# Fitting a nanobody to a charged surface on a NIPSNAP protein

This site poses a problem of mixed chemistry: acidic and basic side chains lie close together, on a surface where helices meet a strand bearing nonpolar groups. A binder must compensate for the water it strips from those charges while also fitting the greasy parts. The target was a NIPSNAP domain-containing protein from Micrococcaceae, and the binder was a nanobody. All structures and changes in binding described here were computed, with none measured experimentally.

Target sequence: MTVLPEMIATDTSERTTWMRRYTLEPSLADQFVQFLSQEVFPAREGRGFTIESVWLDSDKSQLTWFVSRLGSSAEFAEAEQAWEDSEERAEIFAGKPQFVTGKDVREVIRLR

Starting nanobody: DVQLVESGGGLVNPGGSLRLSCAASGRTKSIRGVGWFRQAPGKEREFVVAIDSDGVKYDAVSLEGRFTISRDNAKNTVYLQINSLRPEDTAVYYCASRLSSLGYSYSDESEYDYWGQGTLVTVSS

The predicted pose of the binder on its target:
Amino acid sequence: MTVLPEMIATDTSERTTWMRRYTLEPSLADQFVQFLSQEVFPAREGRGFTIESVWLDSDKSQLTWFVSRLGSSAEFAEAEQAWEDSEERAEIFAGKPQFVTGKDVREVIRLR
Amino acid sequence: DVQLVESGGGLVNPGGSLRLSCAASGRTKSIRGVGWFRQAPGKEREFVVAIDSDGVKYDAVSLEGRFTISRDNAKNTVYLQINSLRPEDTAVYYCASRLSSLGYSYSDESEYDYWGQGTLVTVSS
Repeated sequence: MTVLPEMIATDTSERTTWMRRYTLEPSLADQFVQFLSQEVFPAREGRGFTIESVWLDSDKSQLTWFVSRLGSSAEFAEAEQAWEDSEERAEIFAGKPQFVTGKDVREVIRLR
Repeated sequence: DVQLVESGGGLVNPGGSLRLSCAASGRTKSIRGVGWFRQAPGKEREFVVAIDSDGVKYDAVSLEGRFTISRDNAKNTVYLQINSLRPEDTAVYYCASRLSSLGYSYSDESEYDYWGQGTLVTVSS
């Protein structure tokens, strides 16, 4: 029955995970999947993000993906901001069409 | 340290149209979303429309698509086009900016970090 306070505090492998669901411009869905795979995901991985899984609806109307990073929600938010502000992201997205017409993003807890 | 200045408000006839502008200065490269809110006399401020840094638009469903947001990145300016104006659209219109793309909703005013002074739109009755 003895639970040391530090046992709770020593669960130090906190990982923050976000779900990102995109509604896609239909004519650009295949191009977007290639773009994410070839350019965006590798760049994020270089910044400590882990691409946990990526799913495309069978009619290609929506893409759902899960991205995580070691650390707290606040640390994730800082890394996300740094990525979004980066020259690397600006160069990757330069000249690209508008692939995404809707977004739903939310923090999630991995259960399995 | 983002400054927002609205303009374009005024008196309009029912059925008319108006375009509001929201000019941003300061740390504009950090802006991840801009929203328009409005507050009618005696009412709580309510969400109208927003646009994020990827160009995705978020609308209040009850406004029936009469409110269109657009962005001119070269001028660091976001526009609100209001069509088919009605007397109940009379309000002070505020633009607001948020520096994070992470959060529950673009309609939640607590998610916005910087606010303009507001511009009054009056629709004659």

Numbering runs sequentially along each chain, without an antibody scheme. Mutations always refer to the nanobody. Each round began from the parent sequence, the best design up to that point, and mutations were carried forward only where stated.

## Round 1: K29N, S30R and G103W

In CDR1, K29 grazed target D85, and S30 grazed target Q81 and D85. In CDR3, G103 lay at the edge of target W18 and V105. The mutations were predicted to be tolerated, without benefit. All three new side chains stayed marginal, even the tryptophan. Binder Y104 gained packing on target W18 while binder S101 traded its hydrogen bond to target E84 for packing, among other shifts that may have cancelled out.

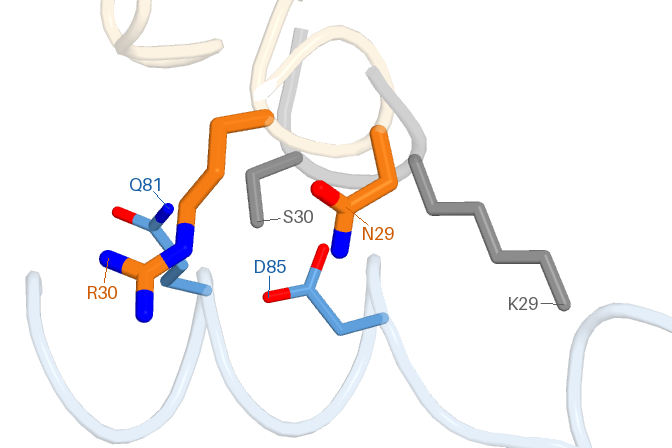
S30R and K29N near target Q81 and D85, with old side chains in gray, new ones in orange and target residues in blue. Here and below, any dashes link polar atoms that lie close in one sampled model; some don't hold up in repeat predictions, and the text doesn't count them.

## Round 2: R32N

R32 in CDR1 formed salt bridges with target E84 and D85, and also lay against E84 and hydrogen-bonded to its backbone. The asparagine variant was expected to be a weaker binder. It could not be placed reliably on the target. A short, neutral amide probably lacked the reach and charge to engage this acidic pair.

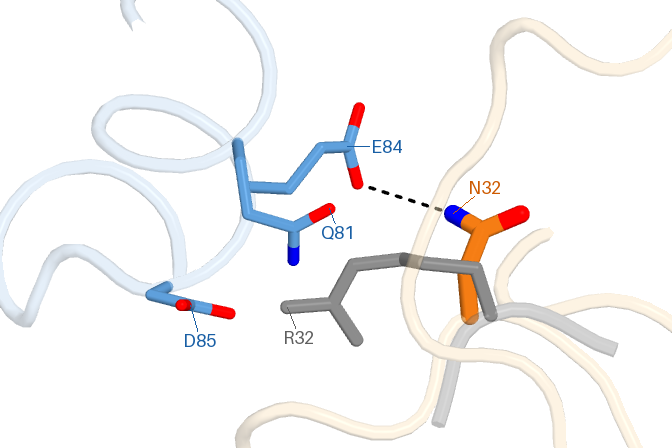
R32N with target Q81, E84 and D85.

## Round 3: S101L and Y104M

Within CDR3, S101 hydrogen-bonded to target E84, whereas Y104 had no consistent partner. The double mutant was less likely to bind, by the model. No dependable structure emerged, so contacts cannot say which mutation was responsible.

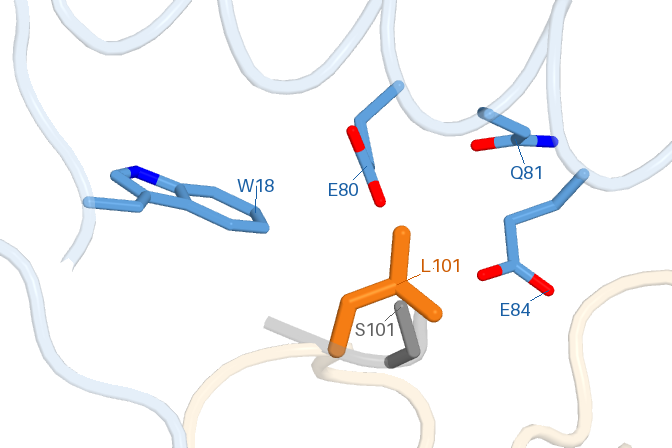
S101L among target W18, E80, Q81 and E84.

## Round 4: D54Y

D54 in CDR2 made salt bridges with target R89 and K103, plus a backbone hydrogen bond to target Q98. Tyrosine here was predicted to be damaging. The binding geometry became uncertain, plausibly because a bulky neutral ring could not replace a compact carboxylate between positive charges.

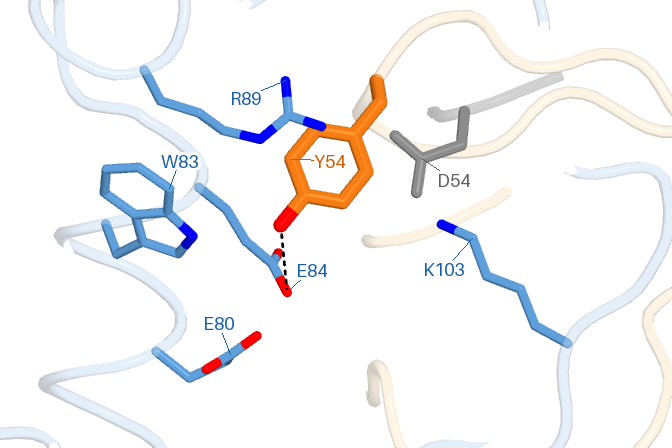
D54Y with target E80, W83, E84, R89 and K103.

## Round 5: S100R and S101L

Both CDR3 serines faced a target helix, S100 brushing its Q81 and S101 hydrogen-bonding to its E84. Replacing them was predicted to be very harmful, and the complex had no well-defined arrangement. Adjacent large side chains may have been hard to accommodate in this version of the loop.

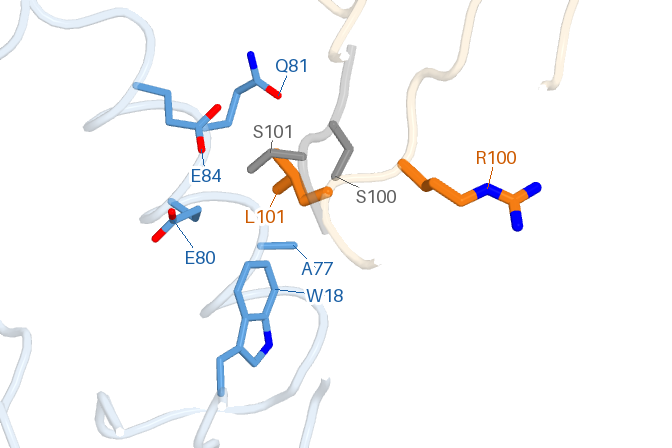
S100R and S101L beside target W18, A77, E80, Q81 and E84.

## Round 6: K57I

K57 sat in CDR2 without a lasting target contact. The mutation was predicted to be harmless but offered no gain. Isoleucine found no partner either, suggesting that this side chain mattered little, although binder R32 lost its hydrogen bond to the backbone of target E84.

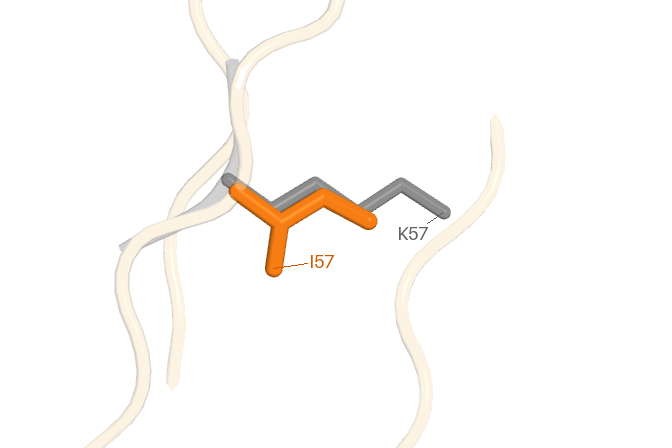
K57I, with no target residue near enough to draw.

## Round 7: R32K, L99R and S101L

R32 engaged the target's E84 and D85, L99 in CDR3 made a backbone hydrogen bond to target Q81, and S101 hydrogen-bonded to target E84. The modelled interface improved, and this triple mutant became the parent sequence.

K32 kept the salt bridge to target D85 and the packing on E84, while R99 preserved the backbone bond to Q81. L101 rested against target E84 and made a backbone hydrogen bond to it. Extra positive charge near an acidic helix may have helped, as may leucine covering the glutamate's methylene groups. No mutation can be credited alone, but S101L had appeared in two losing variants, so its companions evidently mattered.

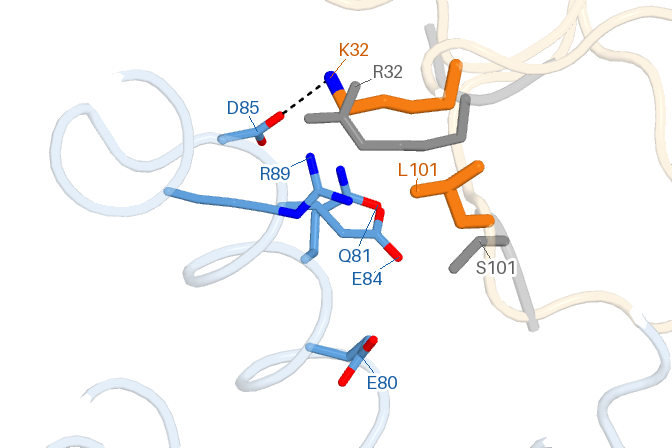
R32K and S101L with target E80, Q81, E84, D85 and R89.

## Round 8: Y106E

Y106 in CDR3 had no persistent contact with the target. With glutamate there, the nanobody was about as likely to bind, by the model, and the parent sequence stayed. E106 was equally unengaged, which probably explains why such a large chemical change made so little difference.

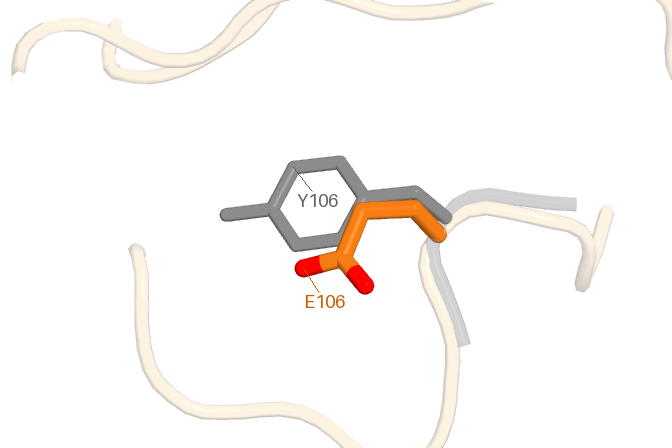
Y106E, with no target residue within drawing distance.

## Round 9: Y58F

Y58 in CDR2 leaned against target K103. Removing its hydroxyl was predicted to be advantageous, and F58 entered the parent sequence. The ring still packed on that lysine, while binder D54 lost its salt bridge to it. A less polar ring may have suited the lysine's hydrocarbon stem, though the contacts do not clearly explain the gain.

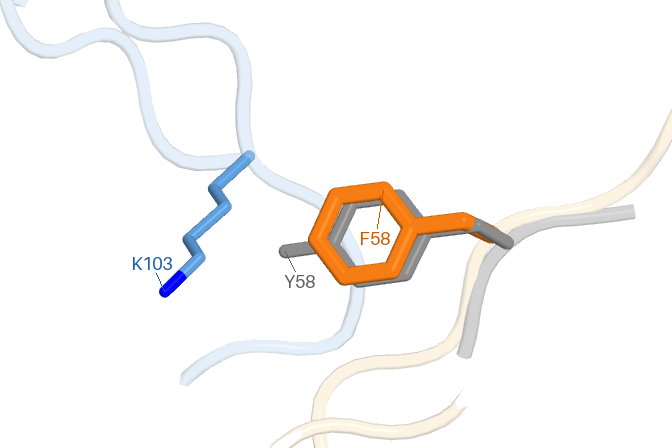
Y58F next to target K103.

## Round 10: S100D

S100 made only glancing contact with target Q81 and E84. The aspartate variant was expected to be a much weaker binder, and no trustworthy placement was found for it. The likely cause was repulsion from a target helix already carrying E80, E84 and D85, since charges interact even without close packing.

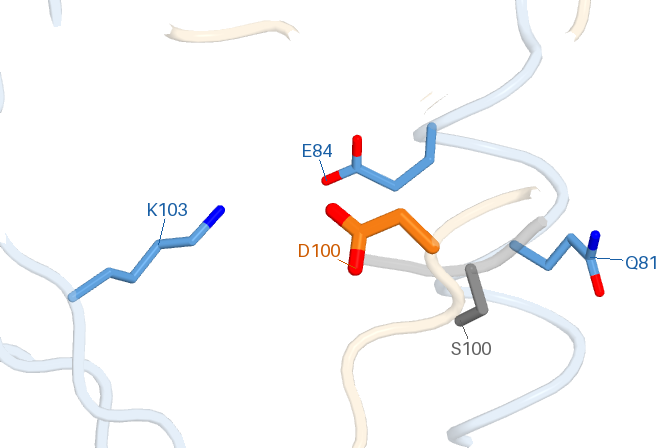
S100D near target Q81, E84 and K103.

## Round 11: K32R and F58Y

These mutations restored two starting residues. K32 had packed on target E84 and paired with D85, while F58 lay on target K103. The modelled interface deteriorated sharply. Both restored residues only skimmed their partners. Binder D54 regained its salt bridge to target K103 but lost its backbone bond to Q98, which binder G55 picked up, and binder L102 left target F76. Residues that fitted the starting design may have sat differently alongside the altered CDR3.

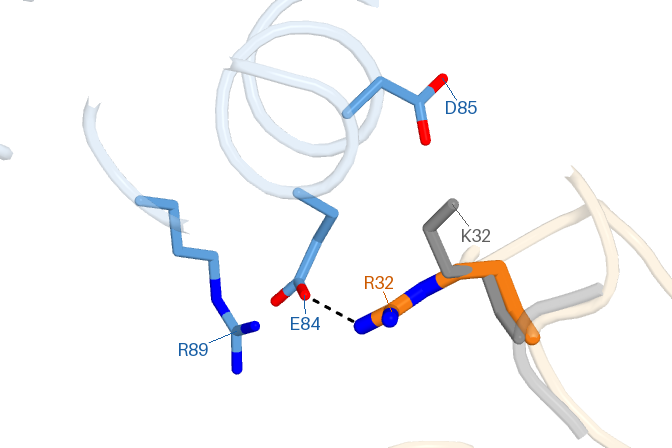
K32R with target E84, D85 and R89.

## Round 12: D52V, F58L and G103N

D52 in CDR2 formed a salt bridge with target K103, F58 packed on the same lysine, and binder G103 lightly touched target W18 and V105. By the model, this variant was far less likely to bind. Its position on the target was unresolved. Depriving the lysine of both a countercharge and an aromatic neighbor is a plausible cause, though losing the glycine could also have strained CDR3.

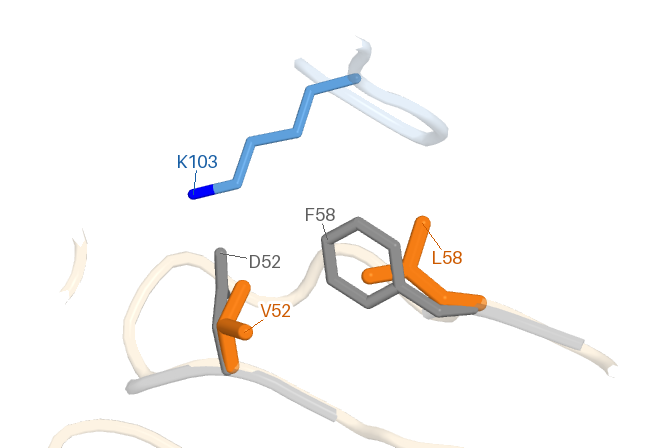
D52V and F58L near target K103, with the variant overlaid on the earlier design's pose.

## Round 13: V34T, S100R and Y104M

V34 in CDR1 had no regular target contact, S100 grazed target Q81 and E84, and Y104 by now packed on target W18 and R106. The combination was predicted to be highly damaging. T34 stayed out of contact, R100 touched the helix only lightly, and M104 lay against target W18, V105 and R106. Meanwhile, binder L102 lost its packing on target W18, F76 and A77, hinting at an unfavorable shift of the loop.

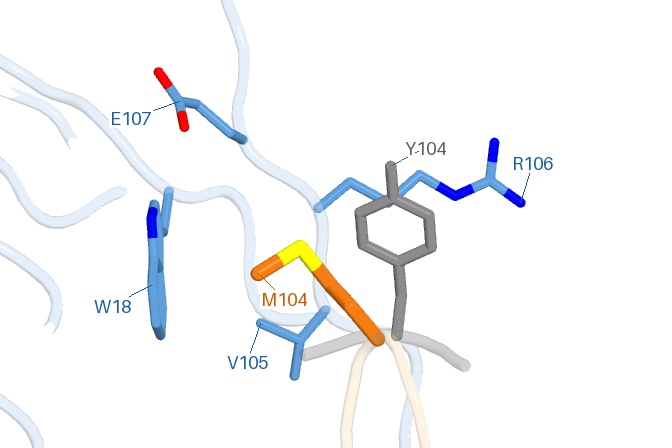
Y104M among target W18, V105, R106 and E107.

## Round 14: L101E and L102Y

L101 held target E84 through packing and a backbone hydrogen bond, while L102 nestled among target W18, F76, A77 and E80. A far weaker binder was expected from these mutations, and no reliable complex was obtained. Glutamate probably repelled target E84, and tyrosine may have been too large for the leucine's niche, but the effects were not separated.

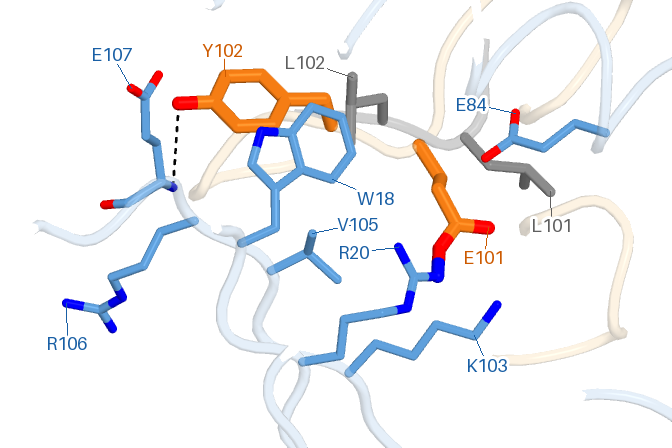
L101E and L102Y with target W18, R20, E84, K103, V105, R106 and E107.

## Round 15: K32R, K57R and L101T

K32 contacted target E84 and D85, K57 just reached target T101, and binder L101 packed on and bonded to target E84. Together the mutations were predicted to be harmful. R32 kept the D85 salt bridge and bonded to the E84 backbone, while R57 remained peripheral. The new threonine still packed on target E84 but lacked the backbone hydrogen bond. That loss may have contributed, even though CDR2 recovered polar contacts with target Q98 and K103.

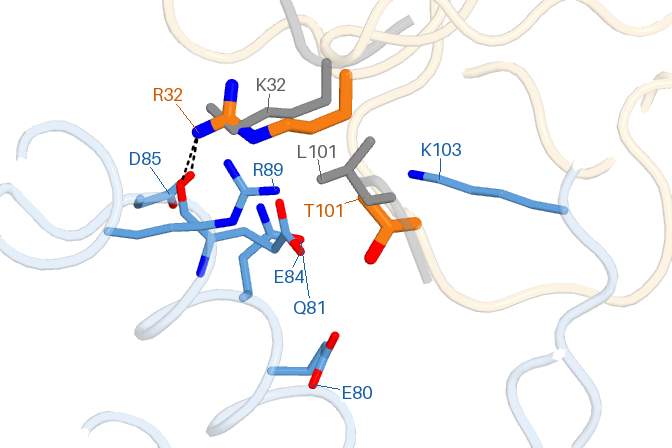
K32R and L101T beside target E80, Q81, E84, D85, R89 and K103.

## Round 16: F58Y and E109P

F58 rested on target K103, and E109 in CDR3 had no stable partner on the target. The modelled interface deteriorated. Y58 kept the packing, and binder D54 recovered its salt bridge to the lysine. This mirrored round 9 and was consistent with a preference for phenylalanine, although proline could also have disturbed CDR3.

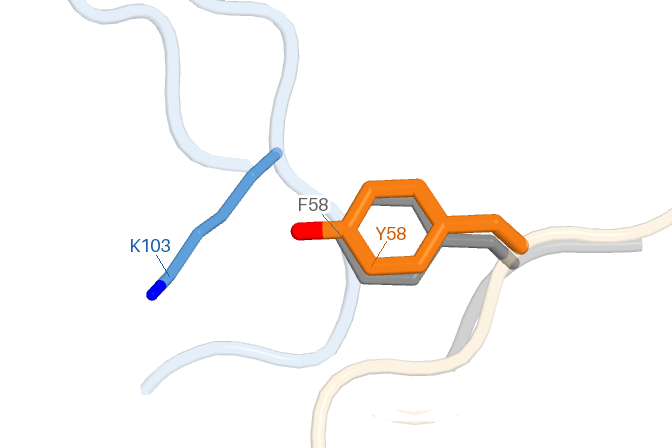
F58Y next to target K103.

## Round 17: D52E and L101I

D52 paired with target K103, and L101 supplied packing and a backbone bond at target E84. These chemically conservative mutations left the nanobody much less likely to bind, by the model, with no clear docking geometry. Shape may have been the issue: glutamate carries its charge farther out, and isoleucine branches closer to the backbone.

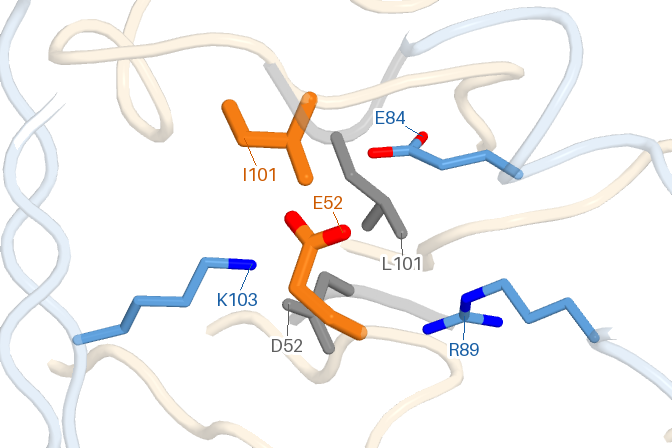
D52E and L101I with target E84, R89 and K103.

## Round 18: S100R and Y106E

S100 lay at the fringe of target Q81 and E84, and Y106 now brushed target K103. This pair was predicted to be helpful and was carried forward.

R100 only skimmed target A77, Q81 and E84, and E106 had no consistent contact. However, binder G103 gained a backbone-to-backbone hydrogen bond with target V105, while binder K32, F58 and L102 lost packing on target E84, K103 and W18, respectively. CDR3 may have resettled against the strand, with arginine complementing the acidic helix. Y106E alone had been neutral in an earlier parent sequence, and S100R had appeared in two heavily losing variants, so the benefit seemed to depend on context.

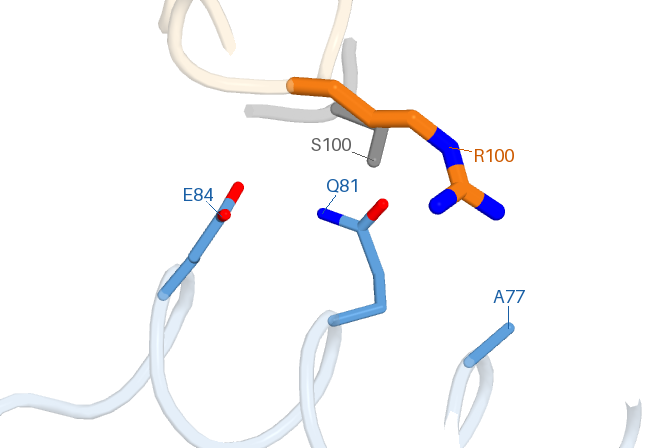
S100R near target A77, Q81 and E84.

## The resulting design

The best design came from round 18 and carried R32K, Y58F, L99R, S100R, S101L and Y106E. It was expected to be a much stronger binder than the starting nanobody, and its interface was modelled with confidence.

Final nanobody: DVQLVESGGGLVNPGGSLRLSCAASGRTKSIKGVGWFRQAPGKEREFVVAIDSDGVKFDAVSLEGRFTISRDNAKNTVYLQINSLRPEDTAVYYCASRRRLLGYSESDESEYDYWGQGTLVTVSS

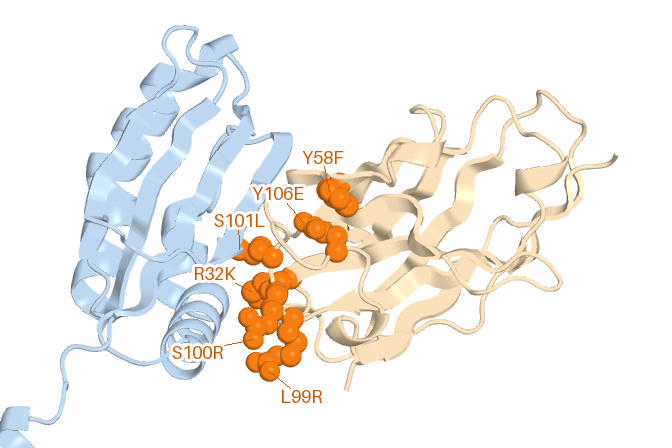
The whole final complex, with the target in pale blue, the binder in pale orange and side chains that differ from the start as orange spheres.

## What this target wants from a binder

The predictions favor positive charge facing the acidic helix. In the final model, binder K32 and R99 both formed salt bridges with target D85, and the R99 backbone bonded to target Q81. Alongside them, leucine at binder position 101 provided packing and a backbone bond at target E84.

In CDR2, they favor short acids and nonpolar neighbors. Binder D52 paired with target K103, binder D54 engaged target R89 and Q98, and binder V56 covered target V100, G102 and K103. Phenylalanine was preferred to tyrosine at binder position 58, although its packing did not persist. Along the strand, the backbones of binder L102 and G103 bonded to target K103 and V105, respectively, and binder Y104 packed on target V105.

The predictions argue against a short neutral residue at binder position 32, a bulky neutral one at 54 and an acid at 100. Replacing binder D52, L101, L102 or Y104 also looked risky, though these were only changed in combinations. Mutations in CDR3 are best judged together, because the same substitution appeared in both favored and disfavored designs.